# Mutating a minibinder against R.RsaI endonuclease

The starting design is a helical minibinder of 63 residues, and the prediction cannot say with confidence how it sits on its target, the R.RsaI endonuclease. Every structure and effect described here is computed, and none comes from a binding experiment.

Target sequence (possibly one domain of the enzyme): MTTDKSKQDVLSWNVKRIATALKITPEEVRQYFTDGRRVSFVLERRLASEVLLGKITGDEGAGYDIVDKDGHKWEVRSITKDGIYFSPSYMVGSGRKFNEEGFLKKLKEVEGYIAADVESFPDVPFWMVPSMQVLRWWKSGKLGTITKVSRKTALKLLNP

Starting binder: STWDKFERAMRNLVEEYRALRRAIREGGPSPESEALRERARMIAVVFEDFDEVFEEAMRRARQ

The two are predicted to dock like this:
């Protein structure tokens, strides 16, 4: 029996406390995190330890980002100004190609995707999207031809 | 090195944390020791938020 609902929560950072501890200004903390990749880096760690009570995978070749306390596997993806991809990381980026067979295989291997709106740092909303929901979106054409979805469309899909 | 300001601050915080832990271990209970423990607790909370960045800063601080 599969659930077809995404669950939303928020991870937050206290910018003032961080700045105080580091002996820099809050604006310098915010400027550092205008790069969404830096947000994703720290977010992934907290998702693993605080939300999923599990571990980040230490091996880039593992094909998934987090193993939860029950041994289930998750992919973490960031919603940026350019949107989000619901596909394996090796298919994303310049010079890389989408492969439907690999995408579908990944959906069988992972419990789901965690989509996080890194543009909202320091209060980052995230959604735990079951693999079956991603598959339903794919089959209904809501993820385009390569699983790339604009930010606006992604937020609509995640908040029906 | 050419670390940006945030990553340099993280490295400095790691060095401070190590020094605080040494001072706490060597000192006894006192108002001065409690201030050191409070600072160490604040640093530890920040490390929980940034553990991978902290680990990278630790690696660079050893070089």
């Amino acid at each position: 029996m599969t659930t077809d609902k995404s669950k939303q929560d928020v991870l937050s950072w206290n910018v003032k406390r961080i700045a105080t501890a580091l002996k820099i200004t809050p604006e310098e903390v915010r400027q550092y995190f205008t790069d969404g990749r830096r947000v994703s880096f720290v977010l992934e760690r907290r998702l693993a330890s605080e939300v999923l009570l599990g571990k980040i995978t230490g091996d880039e070749g593992a094909g998934y980002d987090i193993v939860d306390k029950d041994g289930h596997k998750w992919e973490v993806r960031s919603i940026t100004k350019d949107g989000i991809y619901f596909s394996p990381s090796y298919m994303v980026g310049s010079g890389r190609k989408f492969n439907e067979e690999g995408f579908l295989k990944k959906l069988k291997e992972v419990e789901g995707y965690i989509a996080a709106d890194v543009e909202s740092f320091p209060d980052v909303p995230f959604w735990m999207v079951p693999s079956m929901q991603v598959l339903r979106w794919w089959k209904s054409g809501k993820l385009g031809t390569i699983t790339k979805v604009s930010r606006k469309t992604a937020l609509k899909l995640l908040n029906p | 090195s050419t670390w940006d300001k945030f990553e340099r601050a993280m490295r400095n915080l790691v060095e401070e944390y190590r020094a605080l832990r040494r001072a706490i271990r060597e000192g006894g209970p006192s108002p001065e020791s409690e201030a050191l423990r409070e600072r160490a607790r604040m640093i530890a909370v920040v490390f929980e938020d940034f553990d991978e960045v902290f680990e990278e800063a630790m690696r660079r601080a050893r070089q």

Each mutant is made from the best design so far, called the current lead, and compared with it. Mutated positions always belong to the binder.

## R to K at position 39

What comes of exchanging one positive side chain for another in the second helix?

Prediction: The mutant scores below the starting design, which remains the current lead. Lysine keeps the charge but has fewer hydrogen-bonding groups. Neither design docks reliably, so contacts cannot explain the difference.

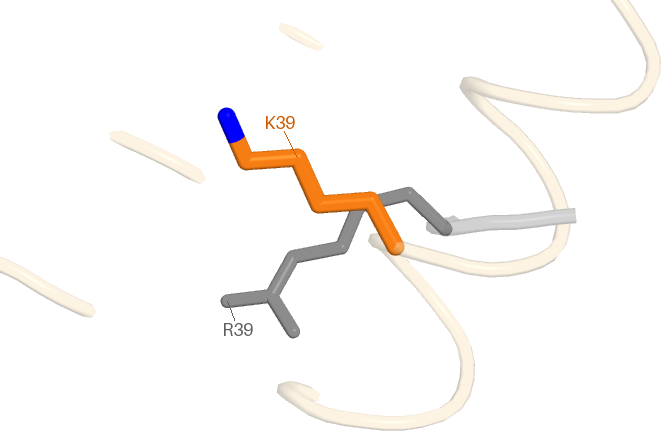
R to K at binder position 39 is overlaid with the old side chain in gray and the new in orange, with no target residue near enough to appear in blue. Throughout, dashed lines are the polar contacts of just the one model drawn; the discussion ignores those that don't recur across predictions.

## F to H at position 6

How does a smaller, more polar ring fare in the first helix?

Prediction: It comes out behind, and F6 stays. The binder's placement is uncertain with either ring, leaving the cause open.

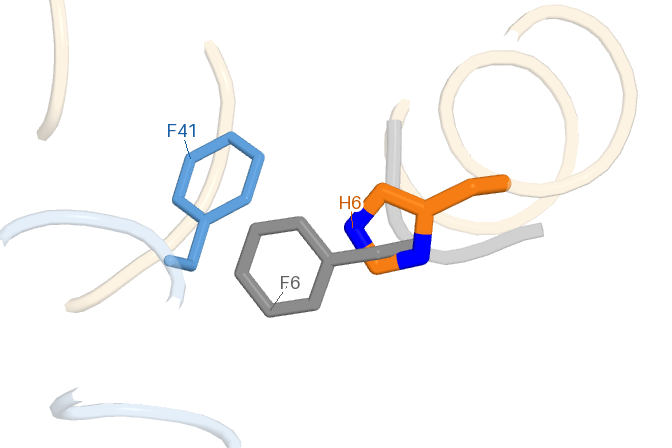
F to H at binder position 6 is overlaid near target F41.

## L to Y at position 13, D to I at position 49 and D to R at position 51

What happens when a ring is added and two acids are replaced?

Prediction: The combination scores below the current lead and is dropped. There is still no dependable pose, and the mutations cannot be judged separately.

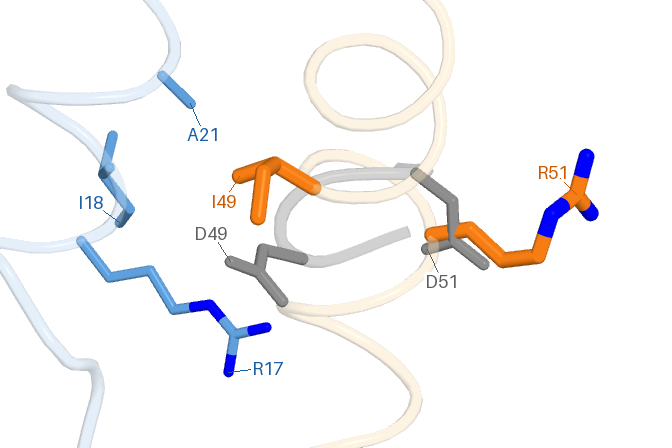
D to I at binder position 49 and D to R at position 51 are overlaid near target R17, I18 and A21.

## A to I at position 9

What does a larger, branched side chain do in the first helix?

Prediction: This mutant comes out behind, so A9 is kept. Isoleucine generally suits a helix less well than alanine, but with both poses uncertain, that explanation is a guess.

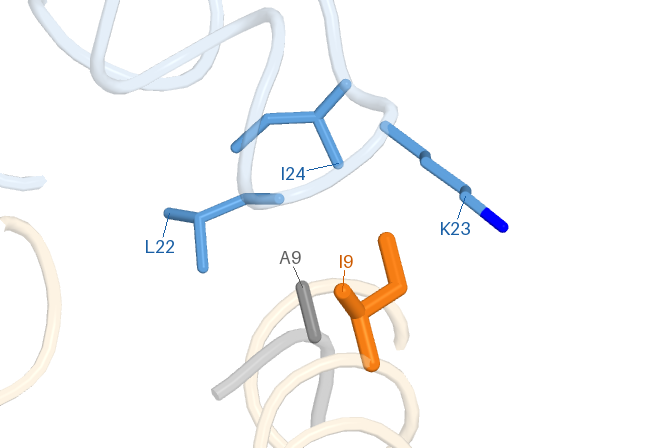
A to I at binder position 9 is shown with target L22, K23 and I24.

## F to P at position 6

How does the first helix respond to proline?

Prediction: The mutant scores below the starting design and is set aside. Proline lacks the backbone NH that helical hydrogen bonding uses, so it may disturb the helix. No trustworthy contacts are available to check this.

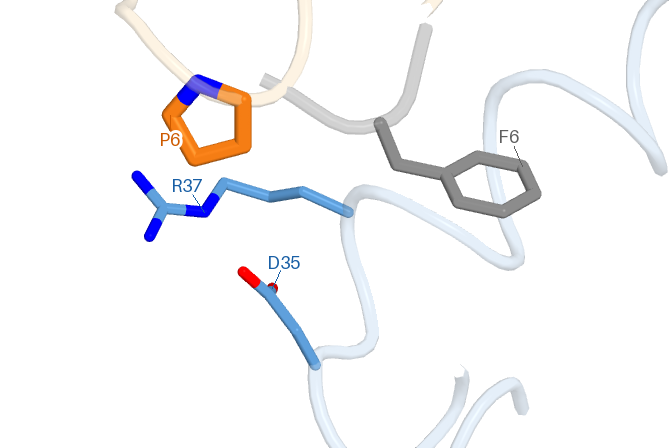
F to P at binder position 6 is overlaid near target D35 and R37.

## W to D at position 3

What if a large aromatic near the N-terminus becomes a small acid?

Prediction: The mutant comes out far ahead and becomes the current lead. The binder now has a well-defined pose, in which D3 forms a salt bridge with target R38. This pairing plausibly helps orient the first helix, although removing the bulky tryptophan may also contribute.

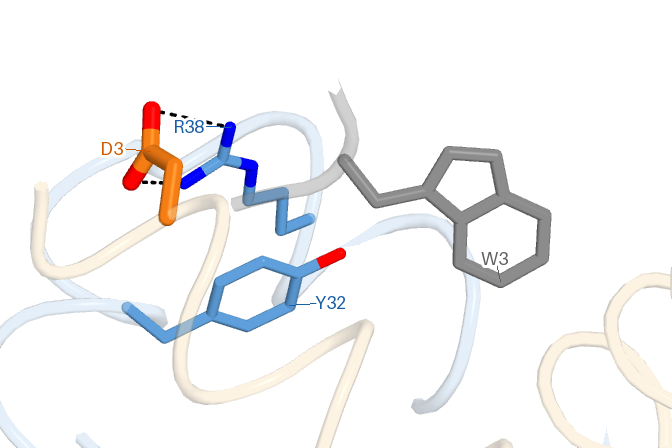
W to D at binder position 3 is overlaid near target Y32 and R38.

## M to E at position 42

How does an acid compare with methionine in the second helix?

Prediction: Glutamate scores above it, and this mutant takes over as the current lead. M42 lies against target T20 and A21, whereas E42 touches only A21. Packing does not explain the gain. Negative charge may suit a target region that carries R17 and K23, though E42 makes no salt bridge.

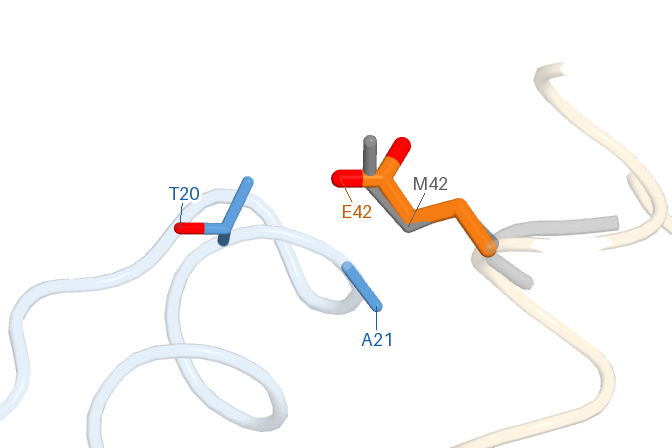
M to E at binder position 42 is shown with target T20 and A21.

## K to R at position 5, E to Y at position 42 and E to I at position 52

What follows from changing one base and replacing two acids with uncharged residues?

Prediction: Together they come out behind, and none is kept. Binder R5 retains the salt bridge that K5 makes with target E28 but loses its packing against I24 and E28. Binder Y42 spreads across target R17, T20 and A21 and hydrogen-bonds to the R17 backbone, while binder L13 gains contact with A21. In the binder's loop, I52 gives up the contact of E52 with target R45. Losing negative charge beside arginines may outweigh the additions, but no single mutation can be blamed.

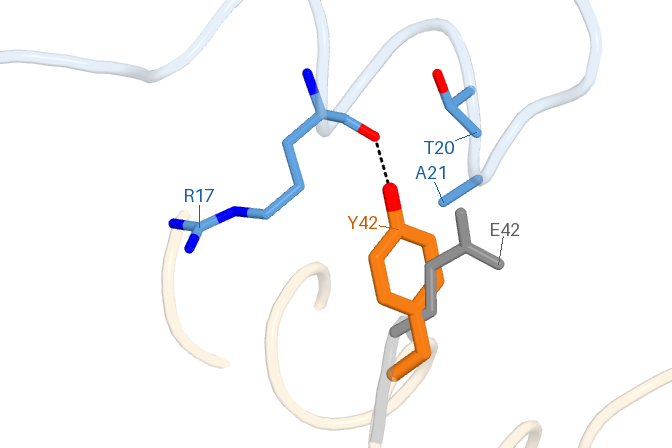
E to Y at binder position 42 is shown with target R17, T20 and A21.

## A to K at position 9

What does a long, positive side chain do in place of this alanine?

Prediction: It scores far below the current lead, and A9 stays. Alanine rests on target L22, and lysine reaches I24 as well. Elsewhere, binder D49 loses its backbone hydrogen bond to target W13. Extra bulk may shift the binder, a reading compatible with the earlier isoleucine result.

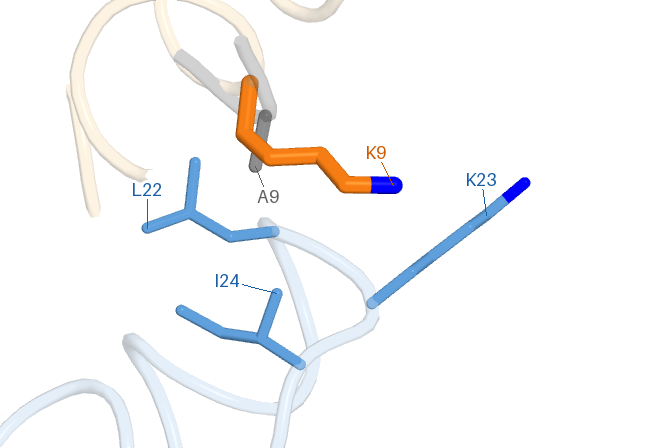
A to K at binder position 9 is shown with target L22, K23 and I24.

## V to L at position 46

How much does one more carbon matter in the second helix?

Prediction: The mutant falls far behind and is discarded. V46 sits against target I18 and A21, and leucine extends to L22 too. The backbone hydrogen bond from binder D49 to target W13 again disappears, suggesting that the longer side chain nudges the helix out of position.

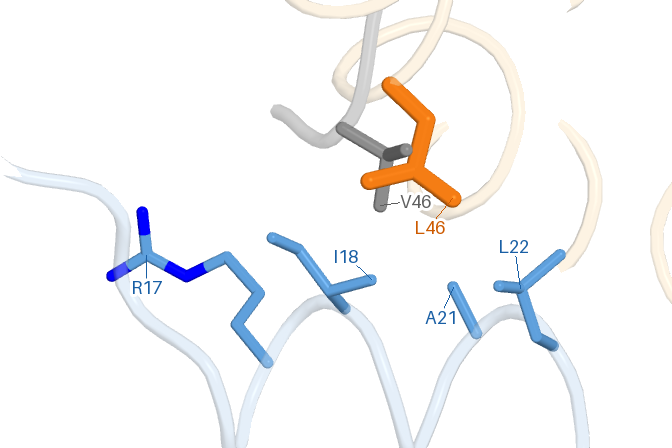
V to L at binder position 46 is shown with target R17, I18, A21 and L22.

## E to R at position 42

What is the effect of reversing this charge?

Prediction: Arginine scores far below glutamate, which is retained. E42 touches target A21, but the mutant cannot be placed with confidence. Repulsion from the target's nearby basic residues would fit both this result and the advantage of glutamate over methionine.

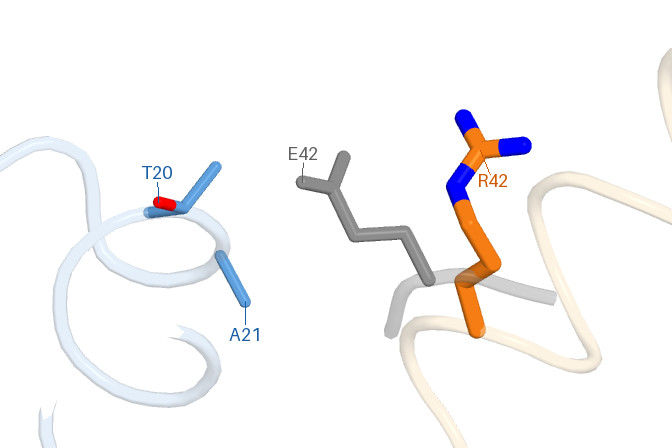
E to R at binder position 42 is shown with target T20 and A21.

## R to F at position 39

How does an aromatic ring compare with this arginine?

Prediction: The ring comes out far behind, so R39 stays. Arginine hydrogen-bonds to the backbone of target A21, despite lying near the like charge of target K23. Phenylalanine cannot make that bond, and the pose becomes uncertain. Since lysine also falls short, positive charge alone seems insufficient here.

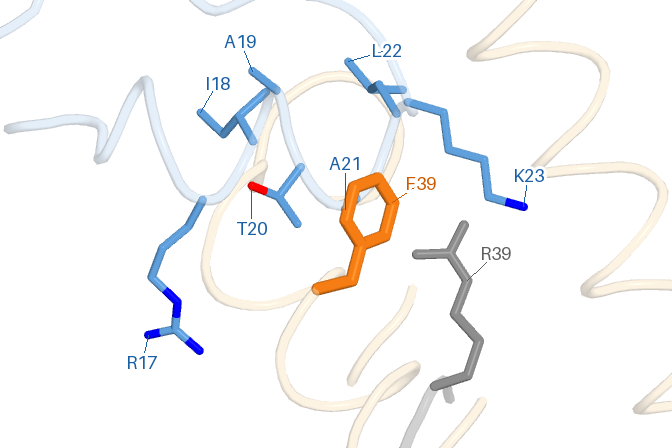
R to F at binder position 39 is overlaid beside the target stretch from R17 to K23.

## F to N at position 50

What happens when a small amide replaces a ring at the end of the second helix?

Prediction: The mutant scores far below the current lead and is not kept. F50 nestles among target W13, I18, F33 and V42, whereas N50 leaves the binder without a reliable pose. A short polar group is probably a poor filling for this hydrophobic pocket.

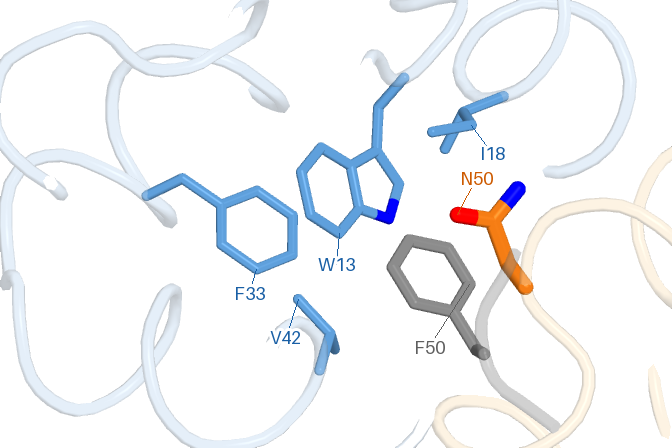
F to N at binder position 50 is shown with target W13, I18, F33 and V42.

## F to W at position 6

What does a larger ring do here?

Prediction: Tryptophan comes out far behind, and F6 remains. Phenylalanine fits among target L22, V29, Y32 and F33, but with tryptophan the docking turns uncertain. Alongside the histidine and proline results, this suggests a site that suits a nonpolar ring of phenylalanine's size.

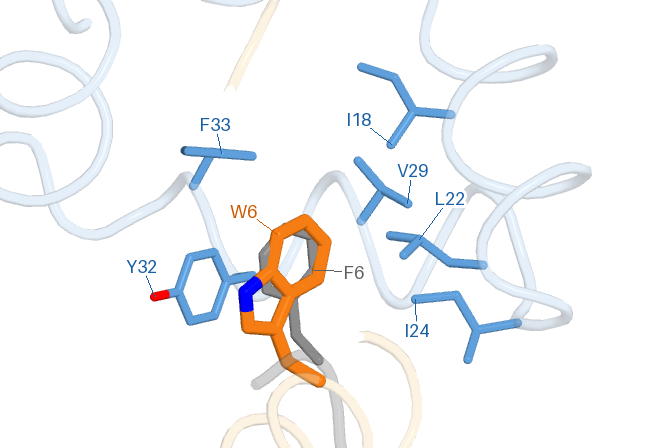
F to W at binder position 6 is shown with target I18, L22, I24, V29, Y32 and F33.

## D to Q at position 49

How does a longer, neutral amide compare with this acid?

Prediction: The mutant scores above the current lead and replaces it. Both residues lie against target W13 and bond to it through the backbone. Glutamine gives up a salt bridge with target R46, but reaches I18 and hydrogen-bonds to the backbone of N14. Its length and its ability to donate hydrogen bonds appear to repay the lost charge pair.

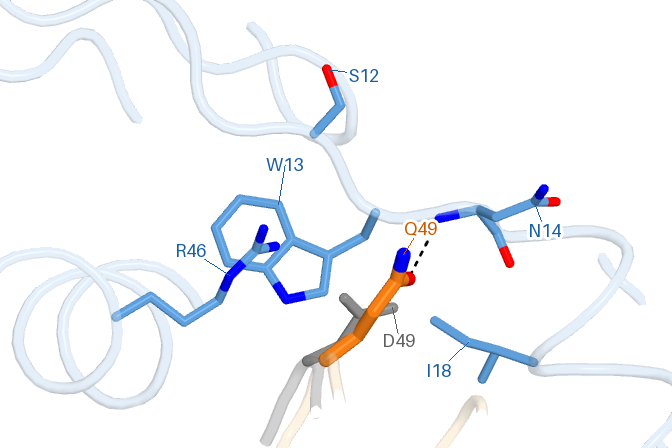
D to Q at binder position 49 is shown with target S12, W13, N14, I18 and R46.

## E to Y at position 16, I to V at position 43 and Q to L at position 49

What results from replacing two polar residues and shortening an isoleucine?

Prediction: The mutant lands far behind, and the current lead is unchanged. Tyrosine cannot reproduce the salt bridge from E16 to target K23, and leucine cannot form the side-chain hydrogen bond of Q49 to target N14. Binder I43 only grazes target A21 to begin with. The mutant has no dependable pose. The polar losses are plausible causes, but their shares cannot be separated.

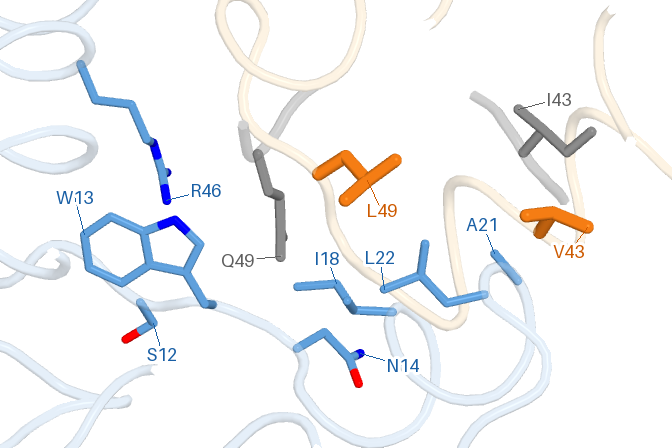
Q to L at binder position 49 and I to V at position 43 are overlaid near target S12, W13, N14, I18, A21, L22 and R46.

## E to L at position 42

How does leucine fare in place of this glutamate?

Prediction: It scores below the current lead, so E42 is kept. Leucine touches target R17 and T20 in addition to A21, while binder V45 loses contact with R17. As with methionine, broader packing seems to be worth less here than negative charge.

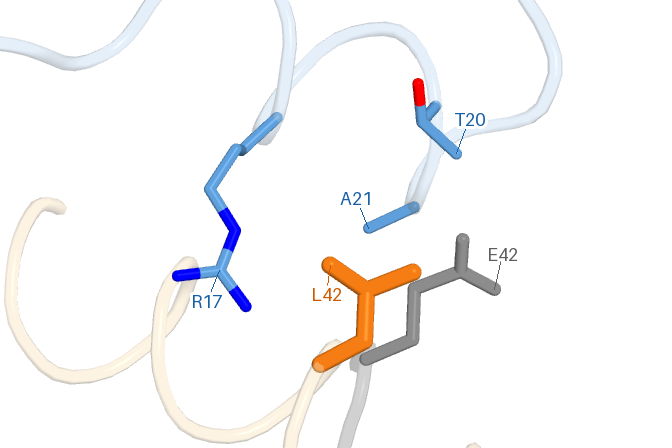
E to L at binder position 42 is shown with target R17, T20 and A21.

## M to K at position 10

What if a flexible nonpolar side chain gives way to a flexible charged one?

Prediction: The mutant comes out behind, and M10 stays. Methionine rests against target L22, whereas lysine only brushes L22 and Y32. Binder F6 gains contact with target I24, but binder D3 loses its packing against Y32. A charged tip probably covers this hydrophobic surface less well.

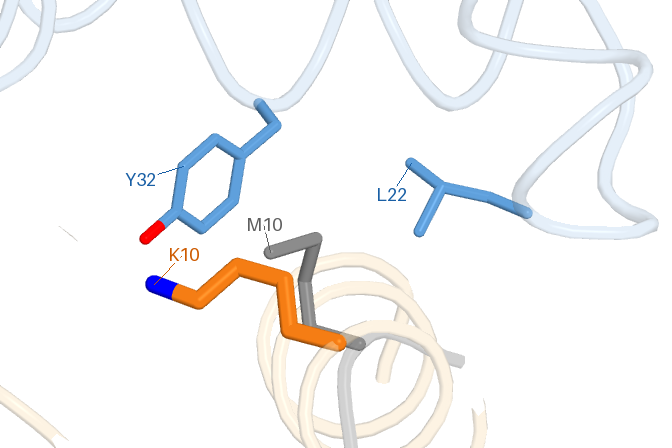
M to K at binder position 10 is shown with target L22 and Y32.

## T to I at position 2, V to F at position 45 and F to L at position 50

What happens when two side chains become more hydrophobic and a ring becomes leucine?

Prediction: The combination scores above the current lead and is adopted. Binder I2 lies against target E28 and Q31, as threonine does. Binder F45 keeps valine's contact with target R17 and adds N14. Binder L50 leaves target W13 but stays against I18, F33 and V42, so that pocket tolerates an aliphatic residue in this setting.

Elsewhere, binder F6 reaches target I24, Q49 hydrogen-bonds to the target S12 backbone, and D51 forms a salt bridge with target R45. Binder V53 loses contact with target F41. A small resettling of the interface may explain the gain, which cannot be credited to any one mutation.

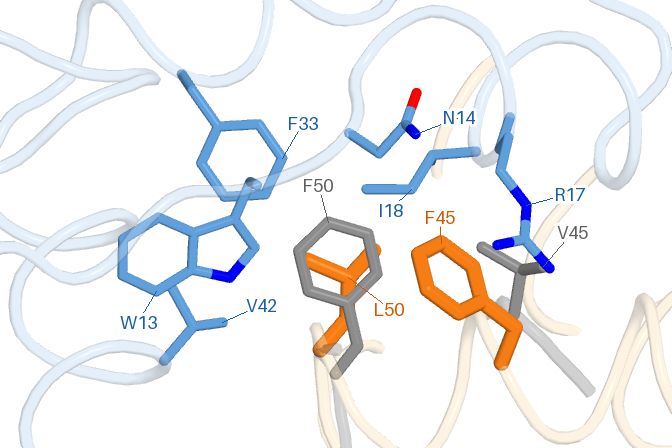
F to L at binder position 50 and V to F at position 45 are shown with target W13, N14, R17, I18, F33 and V42.

## The resulting design

This last mutant is the best overall. It carries I2, D3, E42, F45, Q49 and L50, has a confidently modelled interface, and comes out far ahead of the starting design in the prediction.

Final binder: SIDDKFERAMRNLVEEYRALRRAIREGGPSPESEALRERAREIAFVFEQLDEVFEEAMRRARQ

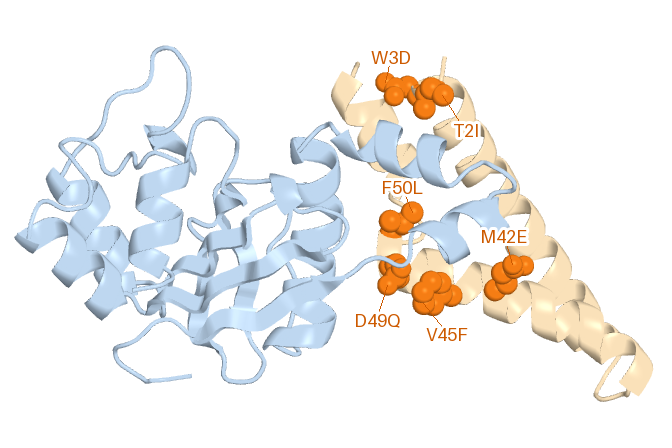
The final complex shows the target in pale blue and the binder in pale orange, with side chains that differ from the start as orange spheres.

## What this target wants from a binder

The predictions favor a closely fitted hydrophobic center. In the binder's first helix, F6 sits among target L22, I24, V29, Y32 and F33, while a small A9 and a nonpolar M10 cover L22. The second helix places a compact V46 against target I18 and a hydrophobic residue at position 50 among I18, F33 and V42. Binder F54, A57 and M58 in the third helix cover the area around target F41, although no mutant tests them.

Around this center, the predictions favor specific polar partners: binder D3 for target R38, binder R39 for the A21 backbone, and binder Q49 for the backbone from S12 to N14. An acid is preferred at binder position 42. The final model also pairs binder K5 with target E28 and binder D51 with target R45, though neither position is tested alone.

The predictions disfavor extra bulk at binder positions 6, 9 and 46, lysine at 10, asparagine at 50, replacement of R39 with lysine or phenylalanine, and positive charge at 42. Several mutants touch more of the target yet score lower, so the favored side chain is one whose size and chemistry match its site.